Client: The target is a MORN repeat variant from Mobiluncus mulieris: MSSKWPNGIPTKKTVKQAETVLTVFFYPTGGLWRKEYRNKNGELHRTDGPALVVWHPNNQVWLHKYYFHGNLHREGGPAIIEYDENGSLERSEYYRHGCVVDPPETAMFVA

The starting design is a 64-residue minibinder: NPYRAYSDAQLAFAEEYLERRLRGEPTFLDLLGPNPGRPRTYSAAQRERLAAKLEQVRAERRAR

This is the structural model for those sequences.
């Protein structure tokens, strides 16, 4: 991936953190497109939030994916969550250690 | 039209995304990361809402 769009706006930035490397990708408009958190082995990984975040061009969250050392995983909620441009839930899937699991009973009442 | 603020490139991206969803095909979001998740399924109402969004995107592109 080129380091800049044709208009000179950066396509991405990399930020080293204590446990992860964060890569931030930008739209040609300069707005946030996505963030990727990776461990030292280059695997998507984050313990205090989603390891993959994508935004709609209007700055609404589009996608959260939670990974633990490269595997879809979240103990306190869905590991894949997708929203539309208005913030409405489009998709919700639960994973433990890379394996799909059934949602907990209370999550079945989310409107 | 909620897509009026989108750039031409963002509109093209949105159109392909919505087309893939309506065709039941993987979108770029499904392919980000090592696991695409479960195949998508939609109710008739969900399909109608997606089709309306796709028309809004196409209408904005035609107007430019």
């Amino acid at each position: 991936m080129s380091s800049k769009w044709p208009n000179g706006i950066p396509t991405k930035k990399t930020v080293k953190q204590a446990e992860t490397v964060l890569t931030v990708f930008f739209y040609p408009t300069g707005g946030l497109w996505r963030k990727e958190y990776r461990n030292k082995n280059g695997e998507l990984h984050r313990t205090d939030g989603p390891a993959l975040v994508v935004w709609h061009p209007n700055n609404q969250v589009w996608l959260h994916k939670y990974y633990f050392h490269g595997n879809l995983h979240r103990e306190g909620g869905p590991a894949i969550i997708e929203y539309d441009e208005n913030g409405s839930l489009e998709r919700s899937e639960y994973y433990r250690h890379g394996c799909v699991v059934d949602p907990p009973e209370t999550a079945m009442f989310v409107a | 039209n909620p897509y009026r603020a989108y750039s031409d490139a963002q509109l093209a991206f949105a159109e392909e995304y919505l087309e893939r969803r309506l065709r039941g095909e993987p979108t770029f979001l499904d392919l980000l990361g090592p696991n695409p998740g479960r195949p998508r399924t939609y109710s008739a109402a969900q399909r109608e809402r997606l089709a309306a969004k796709l028309e809004q995107v196409r209408a904005e592109r035609r107007a430019r």

Where does it sit?

Consultant: Across the target's strands and adjoining loops. The site offers nonpolar surfaces at Pro57, Trp62 and Tyr67, positive charges at Lys65 and Arg91, and acidic groups at Glu82, Asp84, Glu85, Glu90 and Glu93. All structures and binding outcomes here are predicted, not measured. Each variant is made from and compared with the reference, the best design so far.

Client: Binder Arg38, in a loop, lies against target Glu93 and Val100 and makes backbone hydrogen bonds to Arg91 and Glu93. What does arginine 38 to glutamate do?

Consultant: Computed binding goes down. The glutamate only grazes target Arg91 and Glu93, so the lost packing and hydrogen bonds are the likely cost.

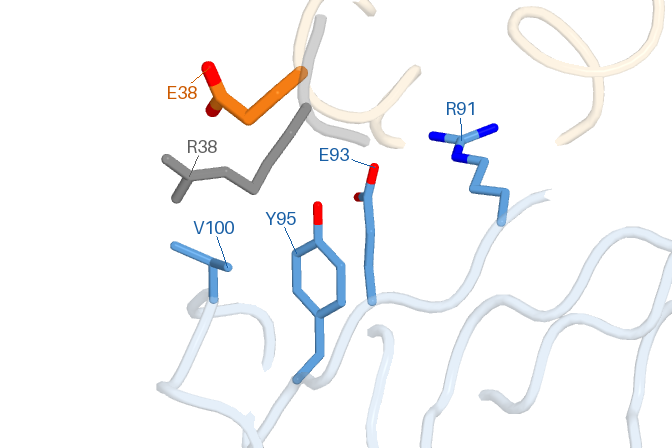
Arginine 38 to glutamate, with the old side chain gray, the new one orange, and target Arg91, Glu93 and Val100 blue. In every panel, a dashed line is a polar contact in that particular model; the text goes by what most predictions agree on, which may be fewer bonds.

Client: And asparagine 35 to aspartate? This loop residue touches target Leu72 and has a backbone hydrogen bond to Lys65.

Consultant: It lowers computed binding, although the aspartate forms salt bridges with target Lys65 and Arg91, and binder Leu29 gains a backbone bond to Lys65. Perhaps these fail to repay the cost of stripping water from a charged group.

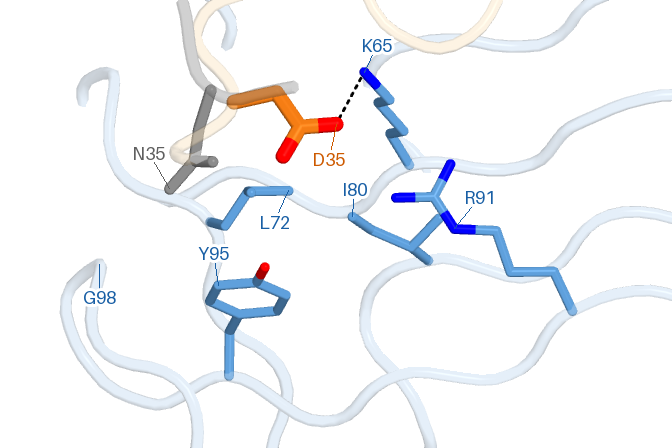
Asparagine 35 to aspartate, with target Lys65, Leu72 and Arg91.

Client: What about arginine 38 to asparagine, back beside target Arg91, Glu93 and Val100?

Consultant: Computed binding falls. Asparagine finds no lasting contact, though binder Leu29 again gains its bond to target Lys65. Since neutral and acidic replacements both lose, arginine's reach or positive charge probably matters.

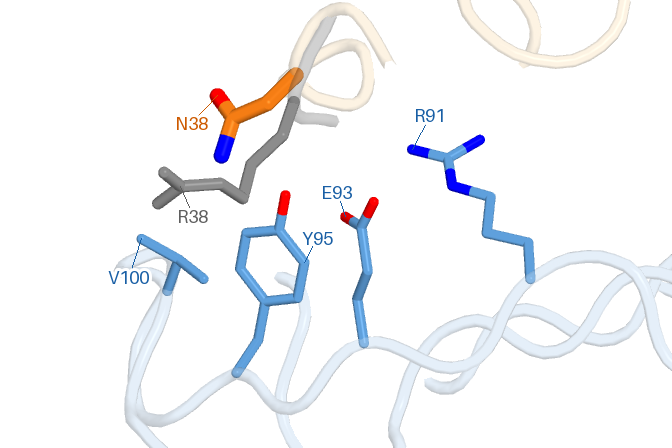
Arginine 38 to asparagine, with target Arg91, Glu93 and Val100.

Client: In the binder's first helix, Tyr17 rests on target Trp62 and hydrogen-bonds to it and Glu82. How does tyrosine 17 to arginine fare?

Consultant: Computed binding goes down. Arginine stays against Trp62 and pairs with target Glu85, but salt bridges from binder Arg21 to target Glu90 and binder Lys53 to Glu85 disappear. In this reference, the added charge may compete with existing pairs.

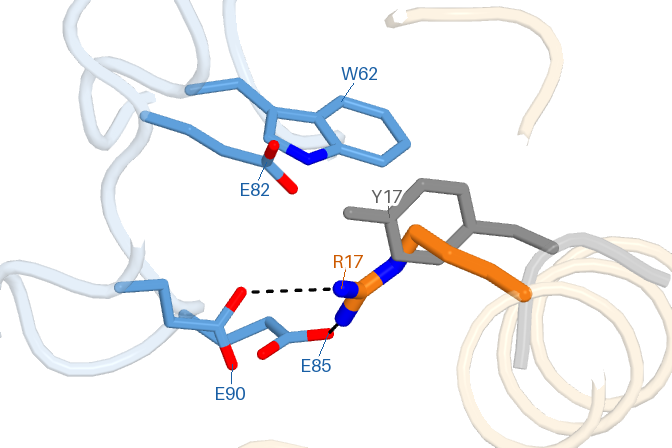
Tyrosine 17 to arginine, with target Trp62, Glu82, Glu85 and Glu90.

Client: Proline 36 to tryptophan? The loop proline's backbone hydrogen-bonds to target Arg91.

Consultant: Computed binding drops sharply, and the binder cannot be placed reliably. The loop may need proline's rigidity or lack room for so large a ring.

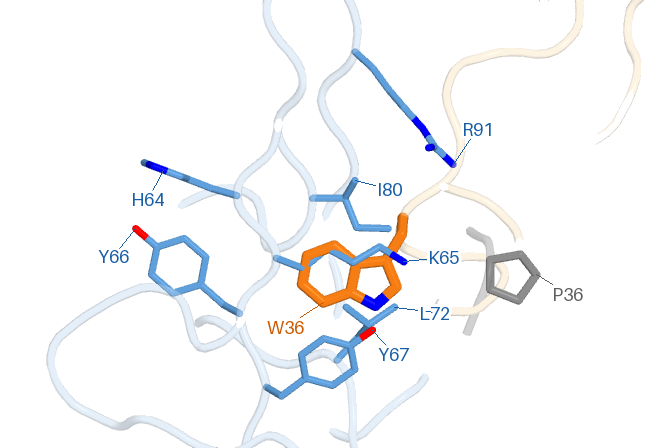
Proline 36 to tryptophan, overlaid on the reference pose, with target Lys65, Tyr67, Leu72 and Arg91.

Client: Binder Ser7, in the loop before the first helix, has no stable target contact. What about serine 7 to glutamine?

Consultant: There is a large fall in computed binding, with no dependable pose. Contacts don't explain it. Serine often caps the start of a helix, so a structural role is possible.

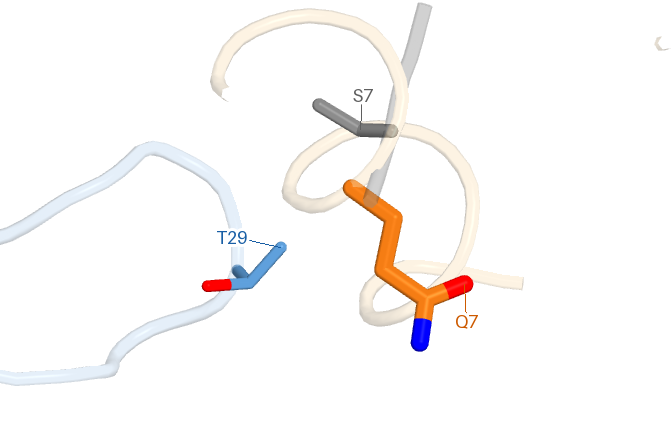
Serine 7 to glutamine, overlaid on the reference pose, with target Thr29.

Client: Binder Phe13, in the first helix, also lacks a stable contact. Phenylalanine 13 to glutamate?

Consultant: Computed binding goes up, and this variant becomes the reference. Glutamate has no lasting partner on the target either, so contacts leave the gain unexplained. A charged side chain may simply suit this spot better than an oily ring.

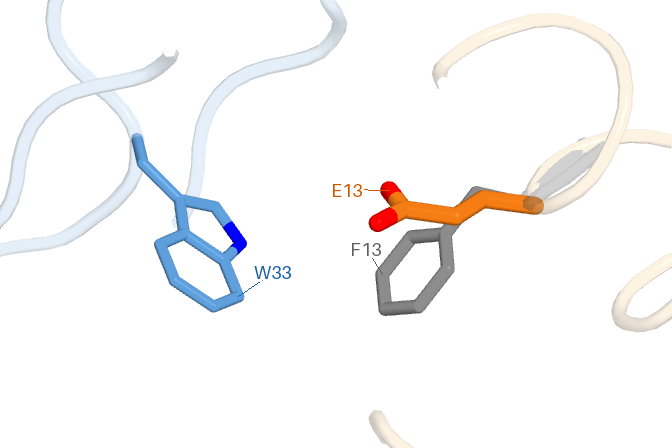
Phenylalanine 13 to glutamate, with target Trp33.

Client: Binder Asp30, in a loop, forms a salt bridge with target Arg91 but lies near the like-charged Glu82. What happens with aspartate 30 to serine?

Consultant: Computed binding declines. Serine holds on to nothing, although binder Arg40 gains a hydrogen bond to the backbone of target Glu90. The bridge apparently outweighs the nearby repulsion.

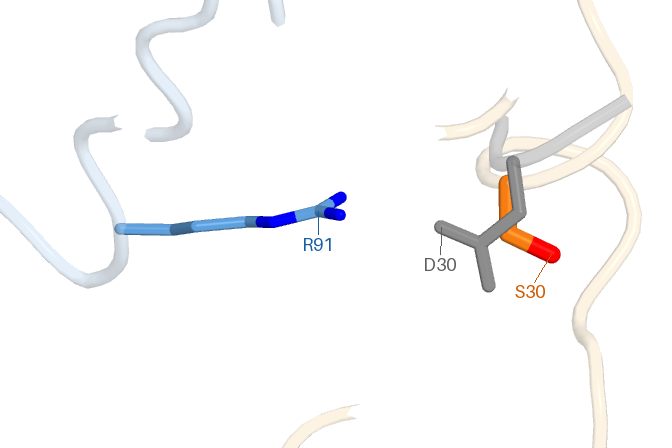
Aspartate 30 to serine, with target Arg91.

Client: And glycine 33 to aspartate, where the loop brushes target Leu44, Lys65 and Tyr67?

Consultant: Computed binding goes far down. Aspartate lies against target Lys65 and Tyr67, adding a salt bridge and a hydrogen bond, but binder Leu32 and Pro34 lose their backbone bonds to those same residues. Glycine probably permits a loop shape that aspartate disturbs.

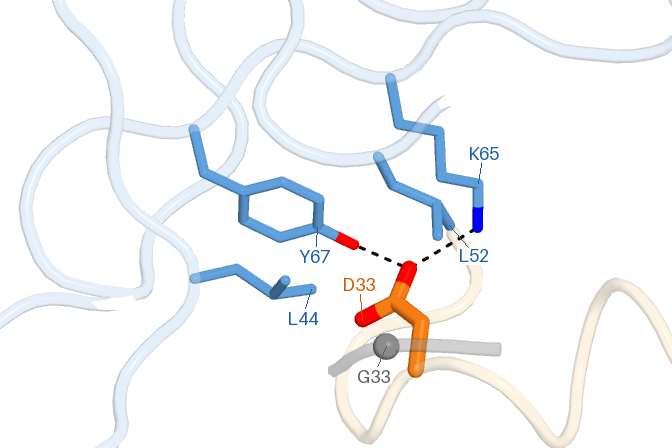
Glycine 33 to aspartate, with target Leu44, Lys65 and Tyr67.

Client: Binder Phe28, in the same loop, leans on target Trp62. Phenylalanine 28 to methionine?

Consultant: Computed binding is about level, so the reference stays. Methionine leaves Trp62 and just skims target Trp33, while target Glu85 gains contact with binder Pro2 and loses its bridge to binder Lys53. The ring's contact seems dispensable.

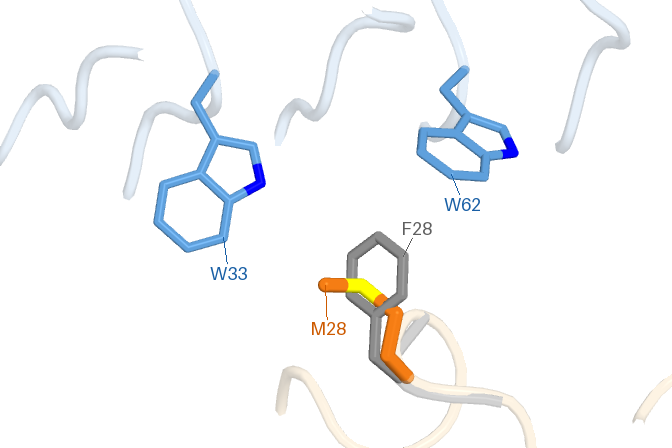
Phenylalanine 28 to methionine, with target Trp33 and Trp62.

Client: What about leucine 31 to asparagine, at a loop position with no persistent target contact?

Consultant: Computed binding hardly moves, and leucine is kept. Asparagine doesn't engage the target either, which presumably explains the tolerance.

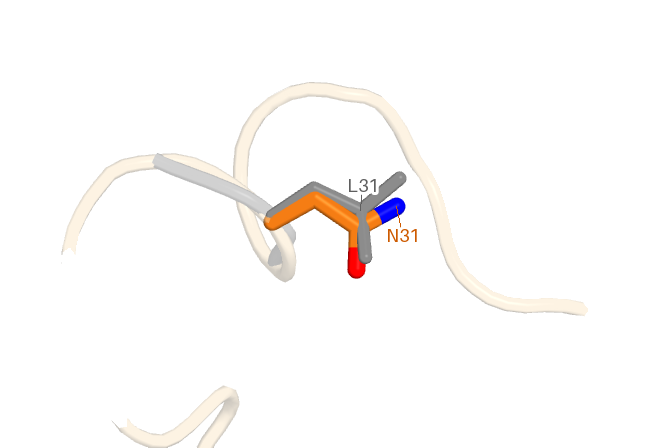
Leucine 31 to asparagine, with no target residue near enough to show.

Client: Binder Asn35 now touches target Leu72 and hydrogen-bonds to the backbone of Gly98. How does asparagine 35 to alanine compare?

Consultant: It leaves computed binding about the same and isn't adopted. Alanine only brushes Leu72. Binder Pro36 and Arg38 lose backbone bonds, but Pro36 meets target Tyr95, Arg38 bridges to target Glu93, and binder Leu29 bonds to target Lys65. These shifts may cancel, and they suggest aspartate's earlier problem is its charge.

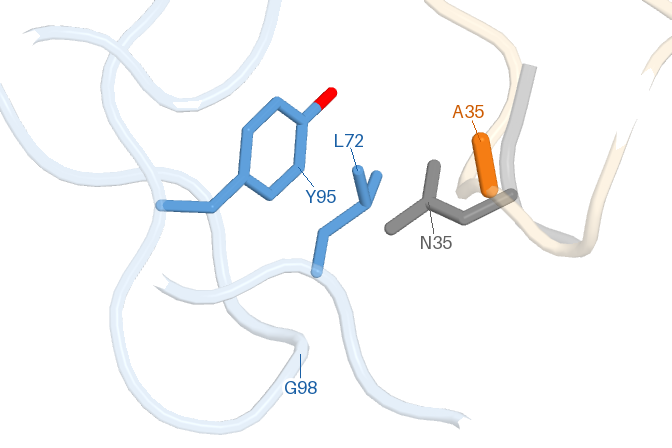
Asparagine 35 to alanine, with target Leu72, Tyr95 and Gly98.

Client: Binder Tyr3, in the opening loop, lies against target Glu85 and hydrogen-bonds to it. Tyrosine 3 to asparagine?

Consultant: That sends computed binding down. Asparagine keeps no stable contact, probably because it lacks tyrosine's reach and broad surface.

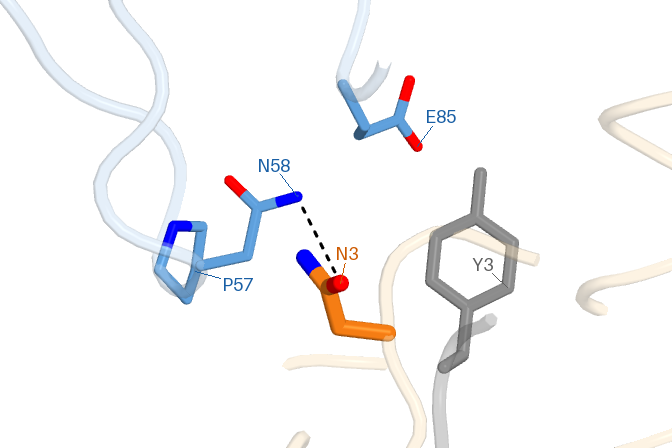
Tyrosine 3 to asparagine, with target Pro57, Asn58 and Glu85.

Client: Binder Gln10, in the first helix, sits against target Pro57. Glutamine 10 to aspartate?

Consultant: Computed binding rises, and the new reference carries this substitution along with Glu13. Aspartate still touches Pro57, while binder Pro2 gains a backbone hydrogen bond to target Asn58 and settles against Glu85 and Asn86. The shorter side chain may help the binder's N-terminus seat on these target loops.

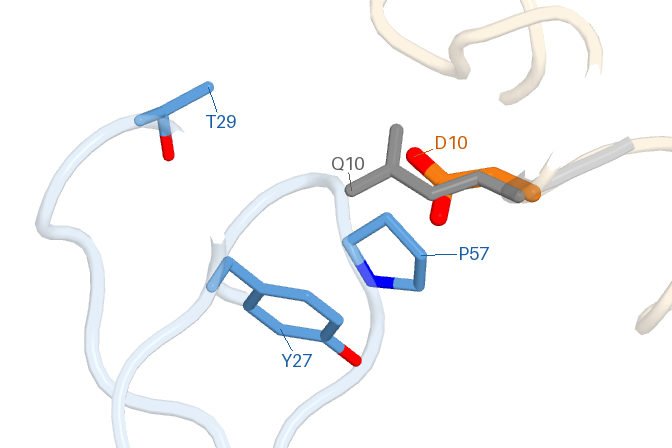
Glutamine 10 to aspartate, with target Tyr27, Thr29 and Pro57.

Client: In the second helix, binder Lys53 forms salt bridges with target Asp84, Glu85 and Glu90. What does lysine 53 to arginine do?

Consultant: Computed binding goes down steeply, and no trustworthy pose emerges. The charge is unchanged, so this acidic cluster may fit lysine's compact tip better than arginine's broad, flat one.

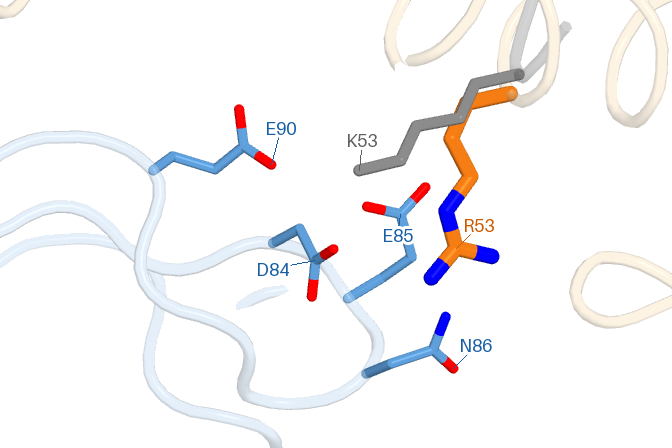
Lysine 53 to arginine, overlaid on the reference pose, with target Asp84, Glu85 and Glu90.

Client: What about tyrosine 17 to arginine on this reference, where the ring touches target Trp62 and the hydroxyl bonds to Glu82?

Consultant: This time computed binding is roughly unchanged, and tyrosine stays. Arginine rests on Trp62, and binder Leu32 picks up target Leu52. No salt bridges are lost, which may be why the same substitution now costs less.

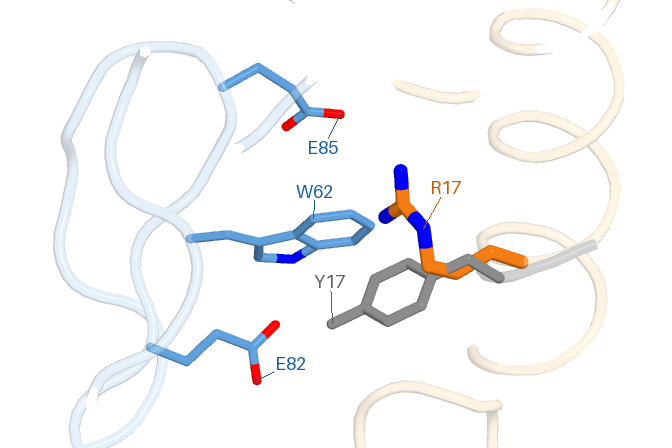
Tyrosine 17 to arginine, with target Trp62, Glu82 and Glu85.

Client: Binder Arg40, in a loop, pairs with target Glu82 but sits near the positive Arg91. Arginine 40 to glutamine?

Consultant: Computed binding holds about steady, so arginine remains. Glutamine lies against target Arg91 and hydrogen-bonds to Glu93. Binder Asp30 gains a backbone bond to target Lys65, while binder Pro2 and Tyr6 lose some loop contacts. Gains and losses plausibly balance.

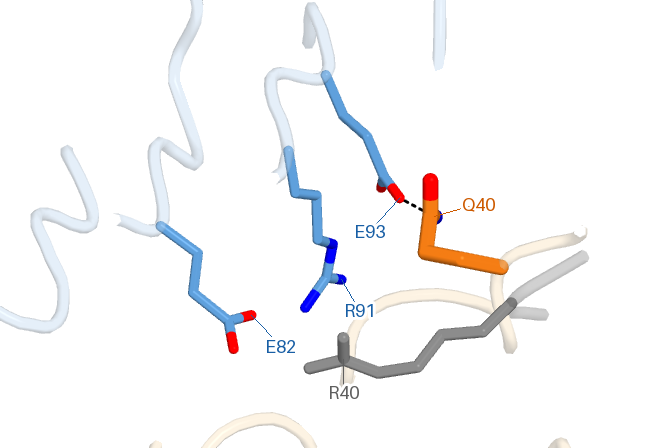
Arginine 40 to glutamine, with target Glu82, Arg91 and Glu93.

Client: Which design comes out best?

Consultant: The one combining phenylalanine 13 to glutamate with glutamine 10 to aspartate. Its computed binding is far above the start's, and its interface is confidently predicted: NPYRAYSDADLAEAEEYLERRLRGEPTFLDLLGPNPGRPRTYSAAQRERLAAKLEQVRAERRAR

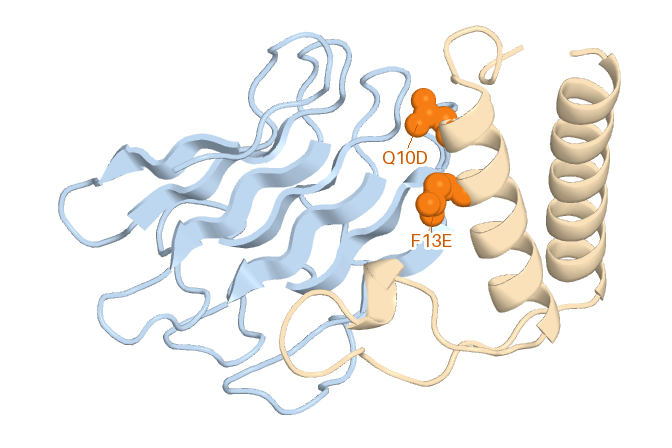
The final complex, with the target pale blue, the binder pale orange and the substituted side chains as orange spheres.

Client: So what does this target want from a binder?

Consultant: The predictions favor lysine at binder position 53 for target Asp84, Glu85 and Glu90, arginine at 38 along target Glu93 and Val100, aspartate at 30 for target Arg91, and tyrosine at 3 against target Glu85. They also favor binder Gly33 and Pro36, probably for loop shape, and Ser7, Asp10 and Glu13, whose benefits look indirect.

Binder Leu29 covers target Val54, Trp62 and Leu63, and binder Arg21 and Arg49 pair with target Glu90, though no variant tests them. Binder positions 28, 31 and 40 tolerate the replacements tried, 35 accepts alanine but not aspartate, and tyrosine is the safer choice at 17.

The predictions argue against shortening the long side chains at 3 and 38, adding bulk at 33 or 36, treating arginine as interchangeable with lysine, and gaining a salt bridge at the expense of existing bonds.